Biochemist: The target is YafY, a predicted DNA-binding transcriptional regulator from Enterobacterales: MSEQEQRYDRLASRLAMLVSRLFMGETLSVRQLAQEFGVSERTVQRDLRERLRYIDTEYTGGSFRLRDARGPFRTNSDIIRFAQITRVAHYFPALDPKLLSVLLDSGQDSPCIIWNTPPRQAPALFGGFQVIIQAIISSRRIHFLHHGHHQSAVAPYRLICLEGEWYLTAVTGERIQVFTLSAISDVVMTIGGFTRSSHIRRIFEDPRFIQALPHFQYISGLIRE

The starting design is an 88-residue minibinder: MARIIFRLARRNNSRFFFQFVYLTLIVMEAVYEDYKENGGDDDELEEEGFEAFLLLLEQFSPNLDISREERIELFRELYRIFKENFRR

The predicted pose of the binder on its target:
Amino acid sequence: MSEQEQRYDRLASRLAMLVSRLFMGETLSVRQLAQEFGVSERTVQRDLRERLRYIDTEYTGGSFRLRDARGPFRTNSDIIRFAQITRVAHYFPALDPKLLSVLLDSGQDSPCIIWNTPPRQAPALFGGFQVIIQAIISSRRIHFLHHGHHQSAVAPYRLICLEGEWYLTAVTGERIQVFTLSAISDVVMTIGGFTRSSHIRRIFEDPRFIQALPHFQYISGLIRE
Amino acid sequence: MARIIFRLARRNNSRFFFQFVYLTLIVMEAVYEDYKENGGDDDELEEEGFEAFLLLLEQFSPNLDISREERIELFRELYRIFKENFRR
Repeated sequence: MSEQEQRYDRLASRLAMLVSRLFMGETLSVRQLAQEFGVSERTVQRDLRERLRYIDTEYTGGSFRLRDARGPFRTNSDIIRFAQITRVAHYFPALDPKLLSVLLDSGQDSPCIIWNTPPRQAPALFGGFQVIIQAIISSRRIHFLHHGHHQSAVAPYRLICLEGEWYLTAVTGERIQVFTLSAISDVVMTIGGFTRSSHIRRIFEDPRFIQALPHFQYISGLIRE
Repeated sequence: MARIIFRLARRNNSRFFFQFVYLTLIVMEAVYEDYKENGGDDDELEEEGFEAFLLLLEQFSPNLDISREERIELFRELYRIFKENFRR
């Protein structure tokens, strides 16, 4: 067997196994791994120290393990690196690891949904994004300016990214409202809470409503006429 | 572009799925750096990347809901992301 062919075949498979075992919570003995893979101990050390350098391990007593023994979950730097490599960072105005962790958990109860393909460039950062996220999570009303006009006691439901633009879906009084995040400024969370309506939540989850977000102001204006 | 990644993340446990995606990209990067140092072939790199992807998938995702067709689509998207983000 040529060393070149063995190196590439064994390298990818070896690295995949090392990574899998570390993230499943295993402590990896260098000597045992060298025997298992048929490589030198120096090769195993190089794999873990140099090739897998972005995985935060500690070395004690001839063995490697994840520094955070609570499990195979991502470190803050891993989340940031993932967001940059996949361009997921381009959806988000801030690279705060706590915010990225919440936003990357895009389950049904997430305060944010990414509906379409991410833009190639990150949106401009505005200070209101994090405040709105916290208000949605805690079911608190907010005050803000939208196109320079005061919006008071707004019950924020969800931020939706559609084709590179962020929209805030919300309720004021009993009326459904949609705001373009780029026009929002001076966001302040209030003490006033609200109870989410399951009926309104279902409207905001309807794909037809979501696709109409860019046109909401125009449609709303026609109806009032 | 990233549609398959977000579709599968929504269908499955998203943290577990993104962890799988991230680890696959790390392994591809490490193999590429070794390939660059030792003059390997681009076709061999793609084949090695696919083997790593399948091994990681087998270890991480006995319970992930990914069809055979979706596995191929996902790998091609991950490999495209990898190629776009790494320089020679």

Where do they meet?

Structural biologist: Binder helices 2 and 3 cover a target helix bearing Ala12, Leu15, Ala16, Val19 and Phe23, with target arginines nearby. The binder also reaches target Phe82 and Ile85. Every structure and binding effect here is inferred by computation, not measured.

Biochemist: The first round makes M1D, Q19S and L54Q. Binder Gln19 touches target Phe23 and Pro72; the other two lack steady contacts. Good idea or bad?

Structural biologist: Good idea: predicted affinity rises, and this becomes the parent, the design that further edits build on. Ser19 keeps both contacts, while binder Arg10 and Ser14 gain hydrogen bonds to the target backbone. Those may help, but no single edit can take credit.

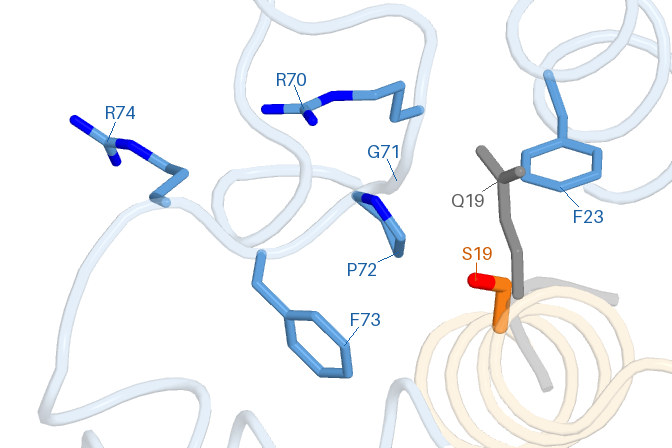
Q19S near target Phe23 and Pro72, with the old side chain gray, the new orange and target residues blue. Here and below, any dashes link polar atoms that lie close in one sampled model; some don't hold up in repeat predictions, and the text doesn't count them.

Biochemist: Binder Glu33 pairs with target Arg53, and Asp34 with Arg7 and Arg51, while Asn85 grazes Ile85. Do E33K, D34S and N85H improve binding?

Structural biologist: No, predicted binding stays about the same, and the parent stands. Lys33 faces a like charge, Ser34 loses its salt bridges, and His85 rests on target Ile85. Those bridges seem dispensable in this combination.

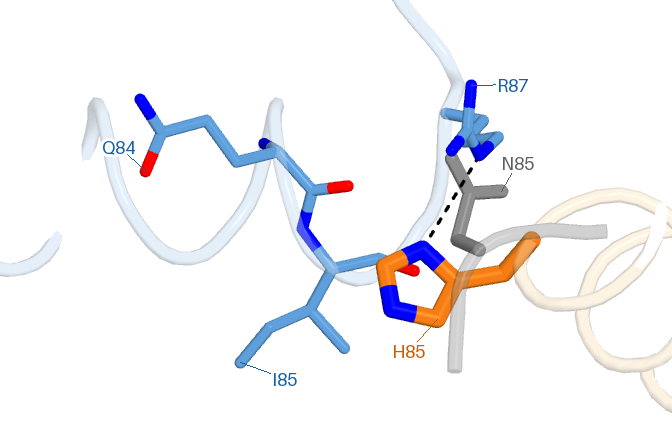
N85H beside target Gln84, Ile85 and Arg87.

Biochemist: Binder Arg15 pairs with target Asp105, while Asn38 and Ala52 only skim the target. Do R15L, N38K and A52V improve on the parent?

Structural biologist: No, computed binding is on a par, so they are dropped. Leu15 meets target Phe73 and Val52 meets Ala12, perhaps offsetting the lost bridge and Lys38's closeness to target Arg7.

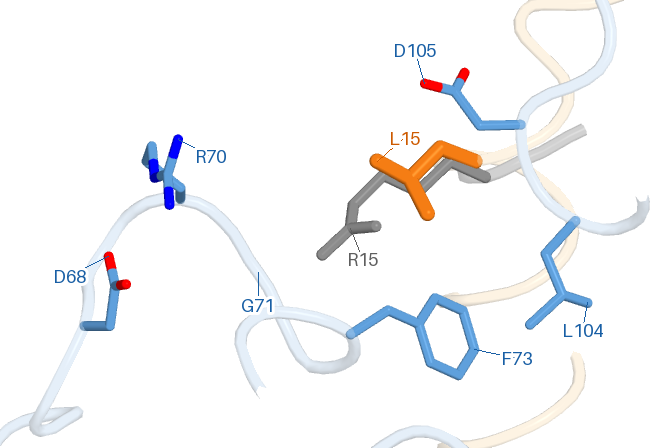
R15L near target Phe73, Leu104 and Asp105.

Biochemist: Binder Phe16 touches target Phe23, Tyr22 lies against Pro72, Phe73 and Phe82, and Asp34 has its arginine partners. Would F16L, Y22V and D34W be a step backward?

Structural biologist: Yes, predicted binding worsens greatly. Leu16 loses steady contact, Val22 gives up target Pro72, and Trp34 touches target Leu11 without salt bridges. Since Ser34 is tolerated, I suspect the missing aromatic rings or tryptophan's bulk.

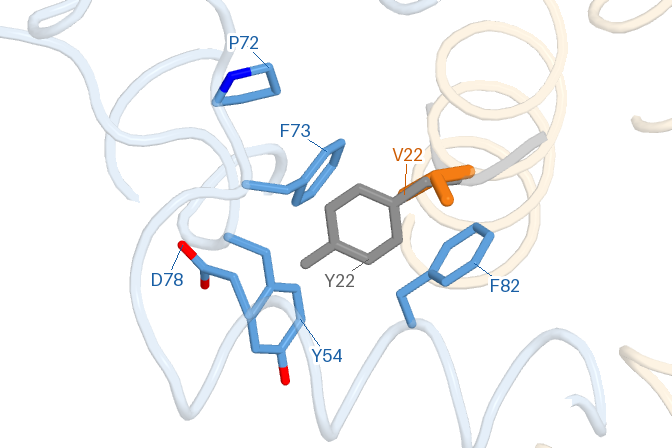
Y22V among target Pro72, Phe73 and Phe82.

Biochemist: Binder Ser14 hydrogen-bonds to the backbone of target Leu104 and Ser106; Gly39 and Asn85 make glancing contacts. Do S14M, G39M and N85G make it stickier?

Structural biologist: No, about equally sticky in the model, so the parent stays. Met14 leans on target Leu104, possibly trading hydrogen bonds for nonpolar contact. Met39 and Gly85 hold nothing steadily.

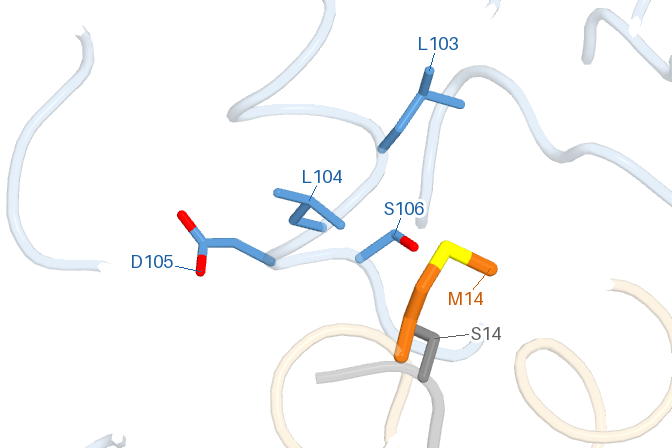
S14M beside target Leu104 and Ser106.

Biochemist: Binder Val27 touches target Leu15 and Val19, Val31 touches Ala12, and Leu56 covers Ala16, Val19 and Ser20. Would you expect V27K, V31S and L56F to help engagement?

Structural biologist: No, I expect them to hinder it severely. No reliable bound arrangement emerges, so the new contacts are unknown. Putting charge, polarity and extra bulk against a largely nonpolar surface is a plausible cause.

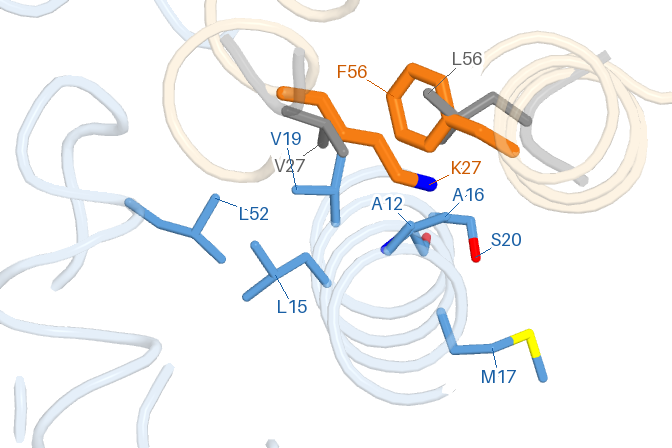
V27K and L56F, laid onto the parent's pose, near target Leu15, Ala16 and Val19.

Biochemist: Binder Ser19 touches target Phe23 and Pro72, Leu55 touches Ser13 and Ala16, and Gln59 touches Ser20. Are S19Q, L55E and Q59E a good idea or bad?

Structural biologist: Neither, really. Predicted binding holds steady and the parent remains. Gln19 hydrogen-bonds to target Arg70's backbone, and the glutamates still reach target Ala16 and Ser20. Serine at binder position 19 therefore looks nonessential.

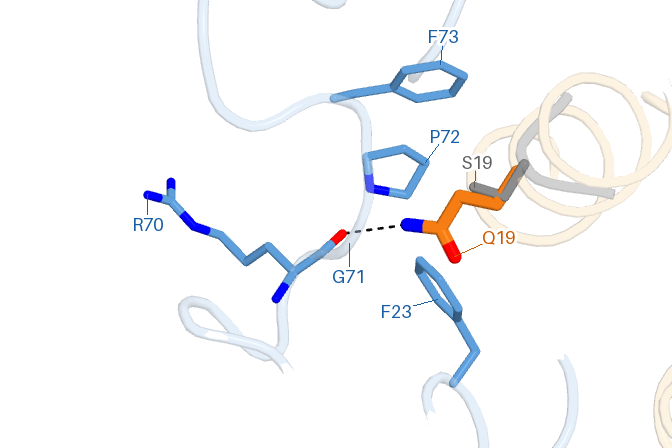
S19Q near target Arg70, Pro72 and Phe73.

Biochemist: Binder Phe16 rests on target Phe23, Ala30 on Arg51, and Glu48 on Tyr8, Asp9 and Ala12. Do F16V, A30D and E48L make it bind better?

Structural biologist: No, it is predicted to bind far worse, and cannot be placed with confidence. Aspartate may fit poorly where alanine sat, even beside an arginine, but without contacts the cause stays open.

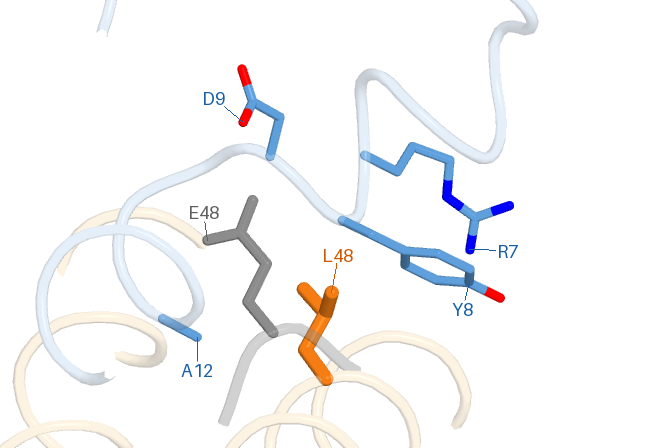
E48L near target Tyr8, Asp9 and Ala12.

Biochemist: Binder Arg3 touches target Thr117, Tyr22 sits against Phe73 and Phe82, and Val27 against Leu15 and Val19. Does the R3H, Y22M and V27M version beat the parent?

Structural biologist: No, computed binding declines sharply. His3 meets target Ile114 and Pro118, Met22 trades Pro72 for Ile85, and Met27 spreads over Ala12, Leu15 and Ala16. Binder Arg10 also releases target Trp115. Flexible methionines may fit less well despite making contact.

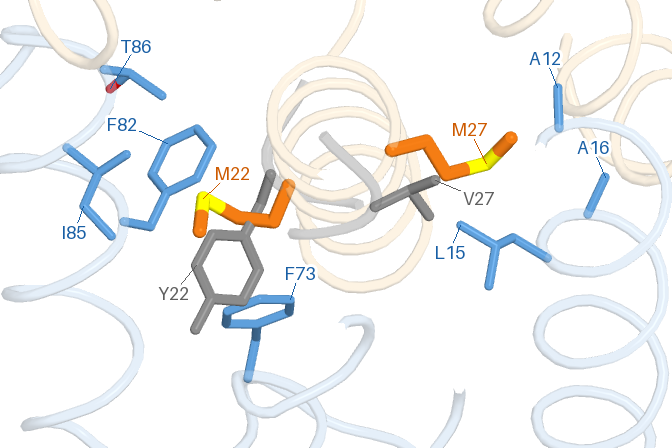
Y22M and V27M with target Ala12, Leu15, Phe73 and Phe82.

Biochemist: Binder Asp34 pairs with target Arg7 and Arg51, Glu48 lies close to Asp9, and Ala52 brushes Ala12 and Ala16. Would D34E, E48D and A52G be a step backward?

Structural biologist: No, a predicted step forward, giving a new parent. Glu34 bridges target Arg46 and Arg51, Asp48 touches target Arg10 and Ala12, and Gly52 makes only light contact. Binder positions 48 and 51 no longer crowd target Asp9 with negative charge, which may explain the gain.

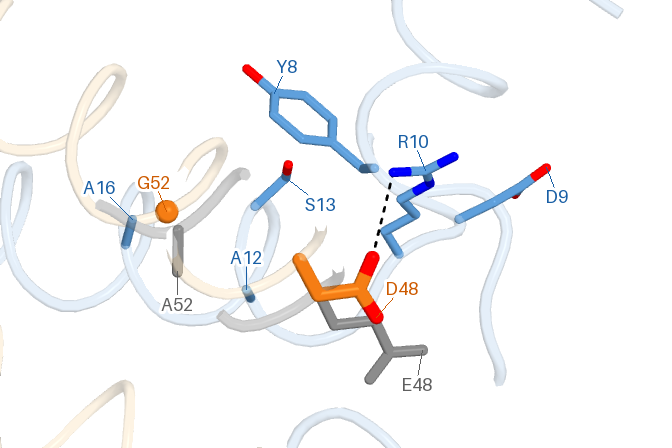
E48D and A52G near target Asp9, Arg10 and Ala12.

Biochemist: Binder Val31 now touches target Leu11 and Ala12, Asp48 has those contacts, and Leu55 touches target Ser13. Do V31F, D48L and L55Q make it stickier?

Structural biologist: No, far less sticky by prediction. Phe31 keeps the same partners, Leu48 moves to target Glu5 and Tyr8, and Gln55 hydrogen-bonds to Ser13. The ring may be too bulky, and binder Glu51 again approaches target Asp9.

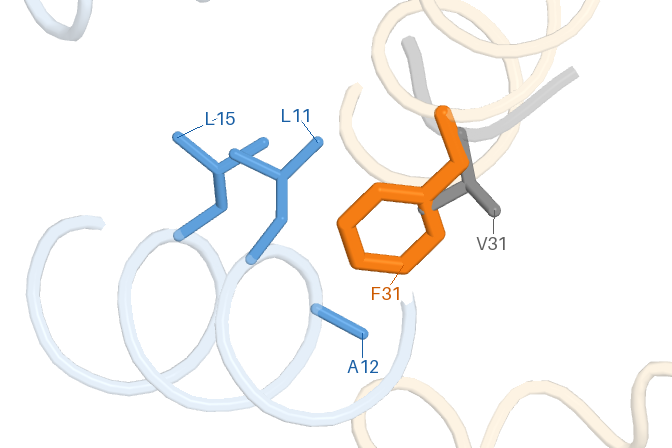
V31F against target Leu11, Ala12 and Leu15.

Biochemist: Binder Arg15 holds target Phe73, Leu104 and Asp105, Val21 grazes Phe82, and Arg80 has no steady partner. Should R15W, V21A and R80F help engagement?

Structural biologist: No, they are expected to hinder it badly. Trp15 settles among target Val88, Phe92, Leu103 and Ile114, the binder shifts, and its Arg10 loses the hydrogen bond to target Trp115. Ala21 touches Phe82, and Phe80 stays free. With Leu15 tolerated, the larger tryptophan may be pulling the binder out of position.

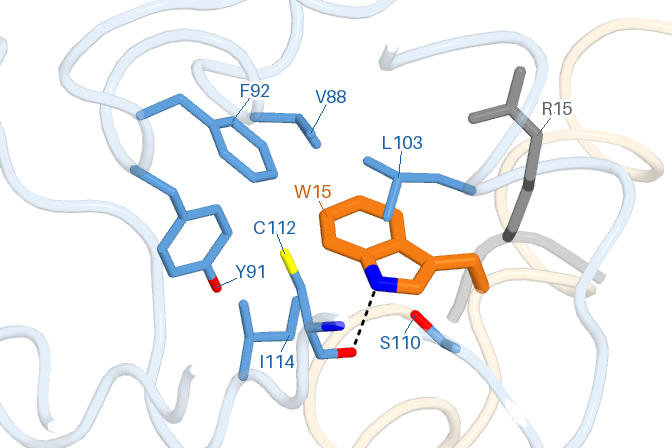
R15W, with the old binder laid onto the new pose, among target Val88, Phe92, Leu103 and Ile114.

Biochemist: Binder Leu23 nestles against target Val19, Phe23 and Ile55, while binder Ala2 and Arg80 make little or no contact. A2S, L23F and R80S: good idea or bad?

Structural biologist: Bad idea; predicted binding drops. The new phenylalanine adds target Pro72, and neither serine finds a steady partner. Binder Arg3 loses a salt bridge and Arg15 a backbone hydrogen bond, so the ring may disturb the wider fit.

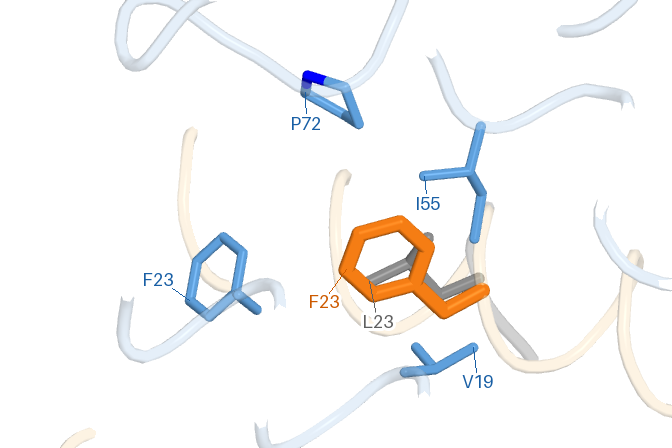
L23F against target Val19, Phe23, Ile55 and Pro72.

Biochemist: Binder Phe6 touches target Tyr91, Ile114 and Asn116, Ser14 bonds to Leu104 and Ser106, and Val27 touches Ala12 and Leu15. Do F6W, S14N and V27W improve binding?

Structural biologist: No, modelled binding is worse. Trp6 touches target Ile114 and Pro118 but leaves Tyr91, Asn14 loses the hydrogen bonds, and Trp27 extends to target Ala16. Every larger residue tried at binder position 27 accompanies a loss, suggesting limited room, though none is tested alone.

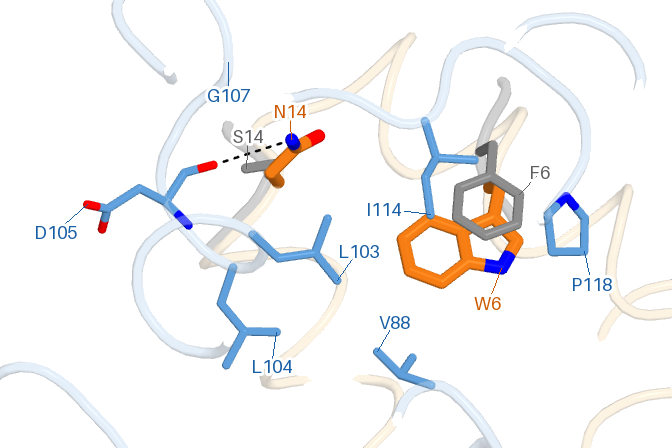
F6W and S14N near target Leu104, Ile114 and Pro118.

Biochemist: Binder Glu34 bridges target Arg46 and Arg51, while Glu47 skims target Arg10 and Asp48 rests on it. Do E34K, E47D and D48N improve on the parent?

Structural biologist: No, predicted binding declines. Lys34 puts positive charge beside target Arg51, Asp47 has no steady contact, and Asn48 turns to target Tyr8. Removing two acids and adding a base probably suits this arginine-rich area poorly.

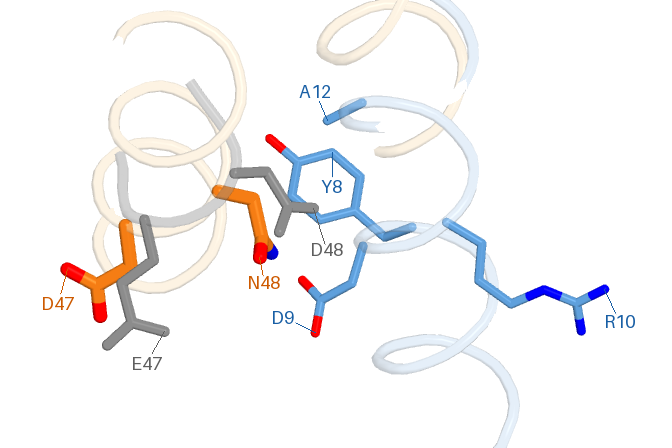
D48N and E47D near target Tyr8, Asp9 and Arg10.

Biochemist: Binder Glu51 pairs with target Arg10, Leu55 touches Ser13, and Leu56 covers Ala16 and Val19. Would E51D, L55V and L56K set the binder back?

Structural biologist: Yes, computed binding worsens greatly. The binder shifts, Asp51 loses the bridge, Val55 disengages, and Lys56 lies on target Ser13. Lysine probably avoids the nonpolar patch that leucine covered, since burying a charge is costly.

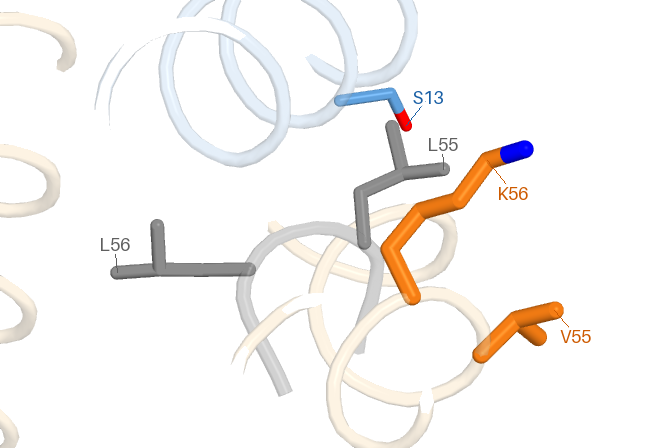
L56K and L55V near target Ser13, with the old binder laid onto the new pose.

Biochemist: Binder Arg3 touches target Thr117 and pairs with Glu163, Ser14 bonds to Leu104 and Ser106, and Leu23 meets target Val19, Phe23 and Ile55. Do R3A, S14P and L23A make it stickier?

Structural biologist: Yes, stickier by prediction, and all three are kept. Ala3 and Pro14 only brush the target, Ala23 retains target Val19 and Phe23, and binder Arg15 gains packing against target Arg74 and Leu104. The contacts don't readily explain the gain. Alanine may let helix 2 sit more comfortably, and proline may stiffen its start.

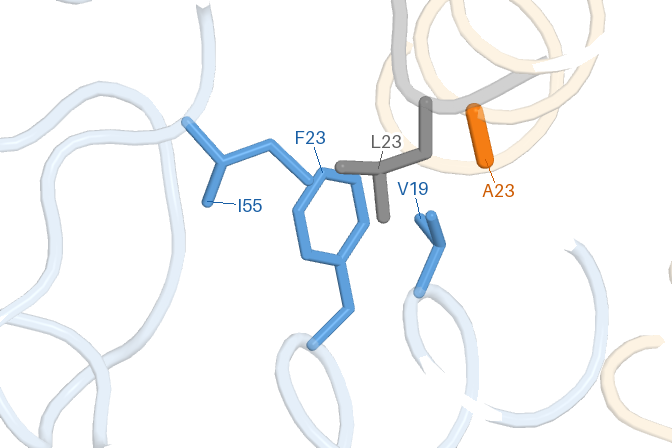
L23A beside target Val19, Phe23 and Ile55.

Biochemist: Which design is best overall?

Structural biologist: That one, carrying M1D, R3A, S14P, Q19S, L23A, D34E, E48D, A52G and L54Q. It is predicted to bind far better than the start, with a confidently modelled interface: DAAIIFRLARRNNPRFFFSFVYATLIVMEAVYEEYKENGGDDDELEEDGFEGFQLLLEQFSPNLDISREERIELFRELYRIFKENFRR

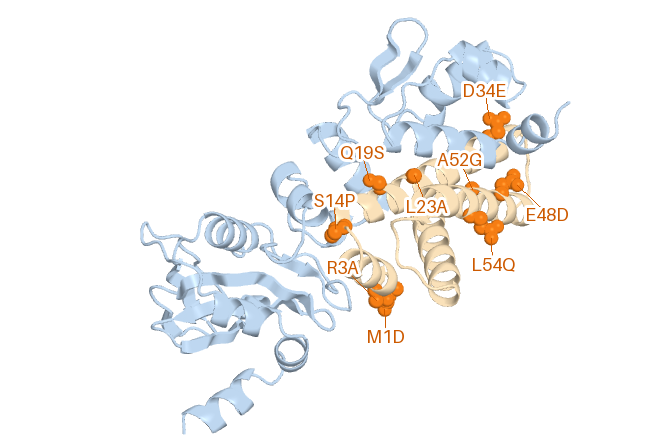
The final complex, with the target pale blue, the binder pale orange and side chains that differ from the start as orange spheres.

Biochemist: So what does this target want from a binder?

Structural biologist: The edits come in groups, so individual preferences are inferences. The predictions favor compact nonpolar side chains along the target helix from Ala12 to Phe23: binder Ala23, Val27, Val31 and Leu56. They also favor keeping the binder's aromatics, with Phe6 on target Tyr91 and Ile114, Phe16 on Met24, and Tyr22 against Phe73 and Phe82.

Acids at binder positions 34, 48 and 51 suit target Arg46, Arg51 and Arg10, preferably clear of target Asp9. Binder Arg10 and Arg15 hydrogen-bond to the target backbone, although leucine is tolerated at 15. Binder positions 14, 19 and 85 look more forgiving.

The predictions argue against larger residues at binder positions 23, 27 and 31, lysine at 27 or 56, leucine at 48, and tryptophan at 15. On this surface they favor a side chain that fits over one that simply touches more of the target.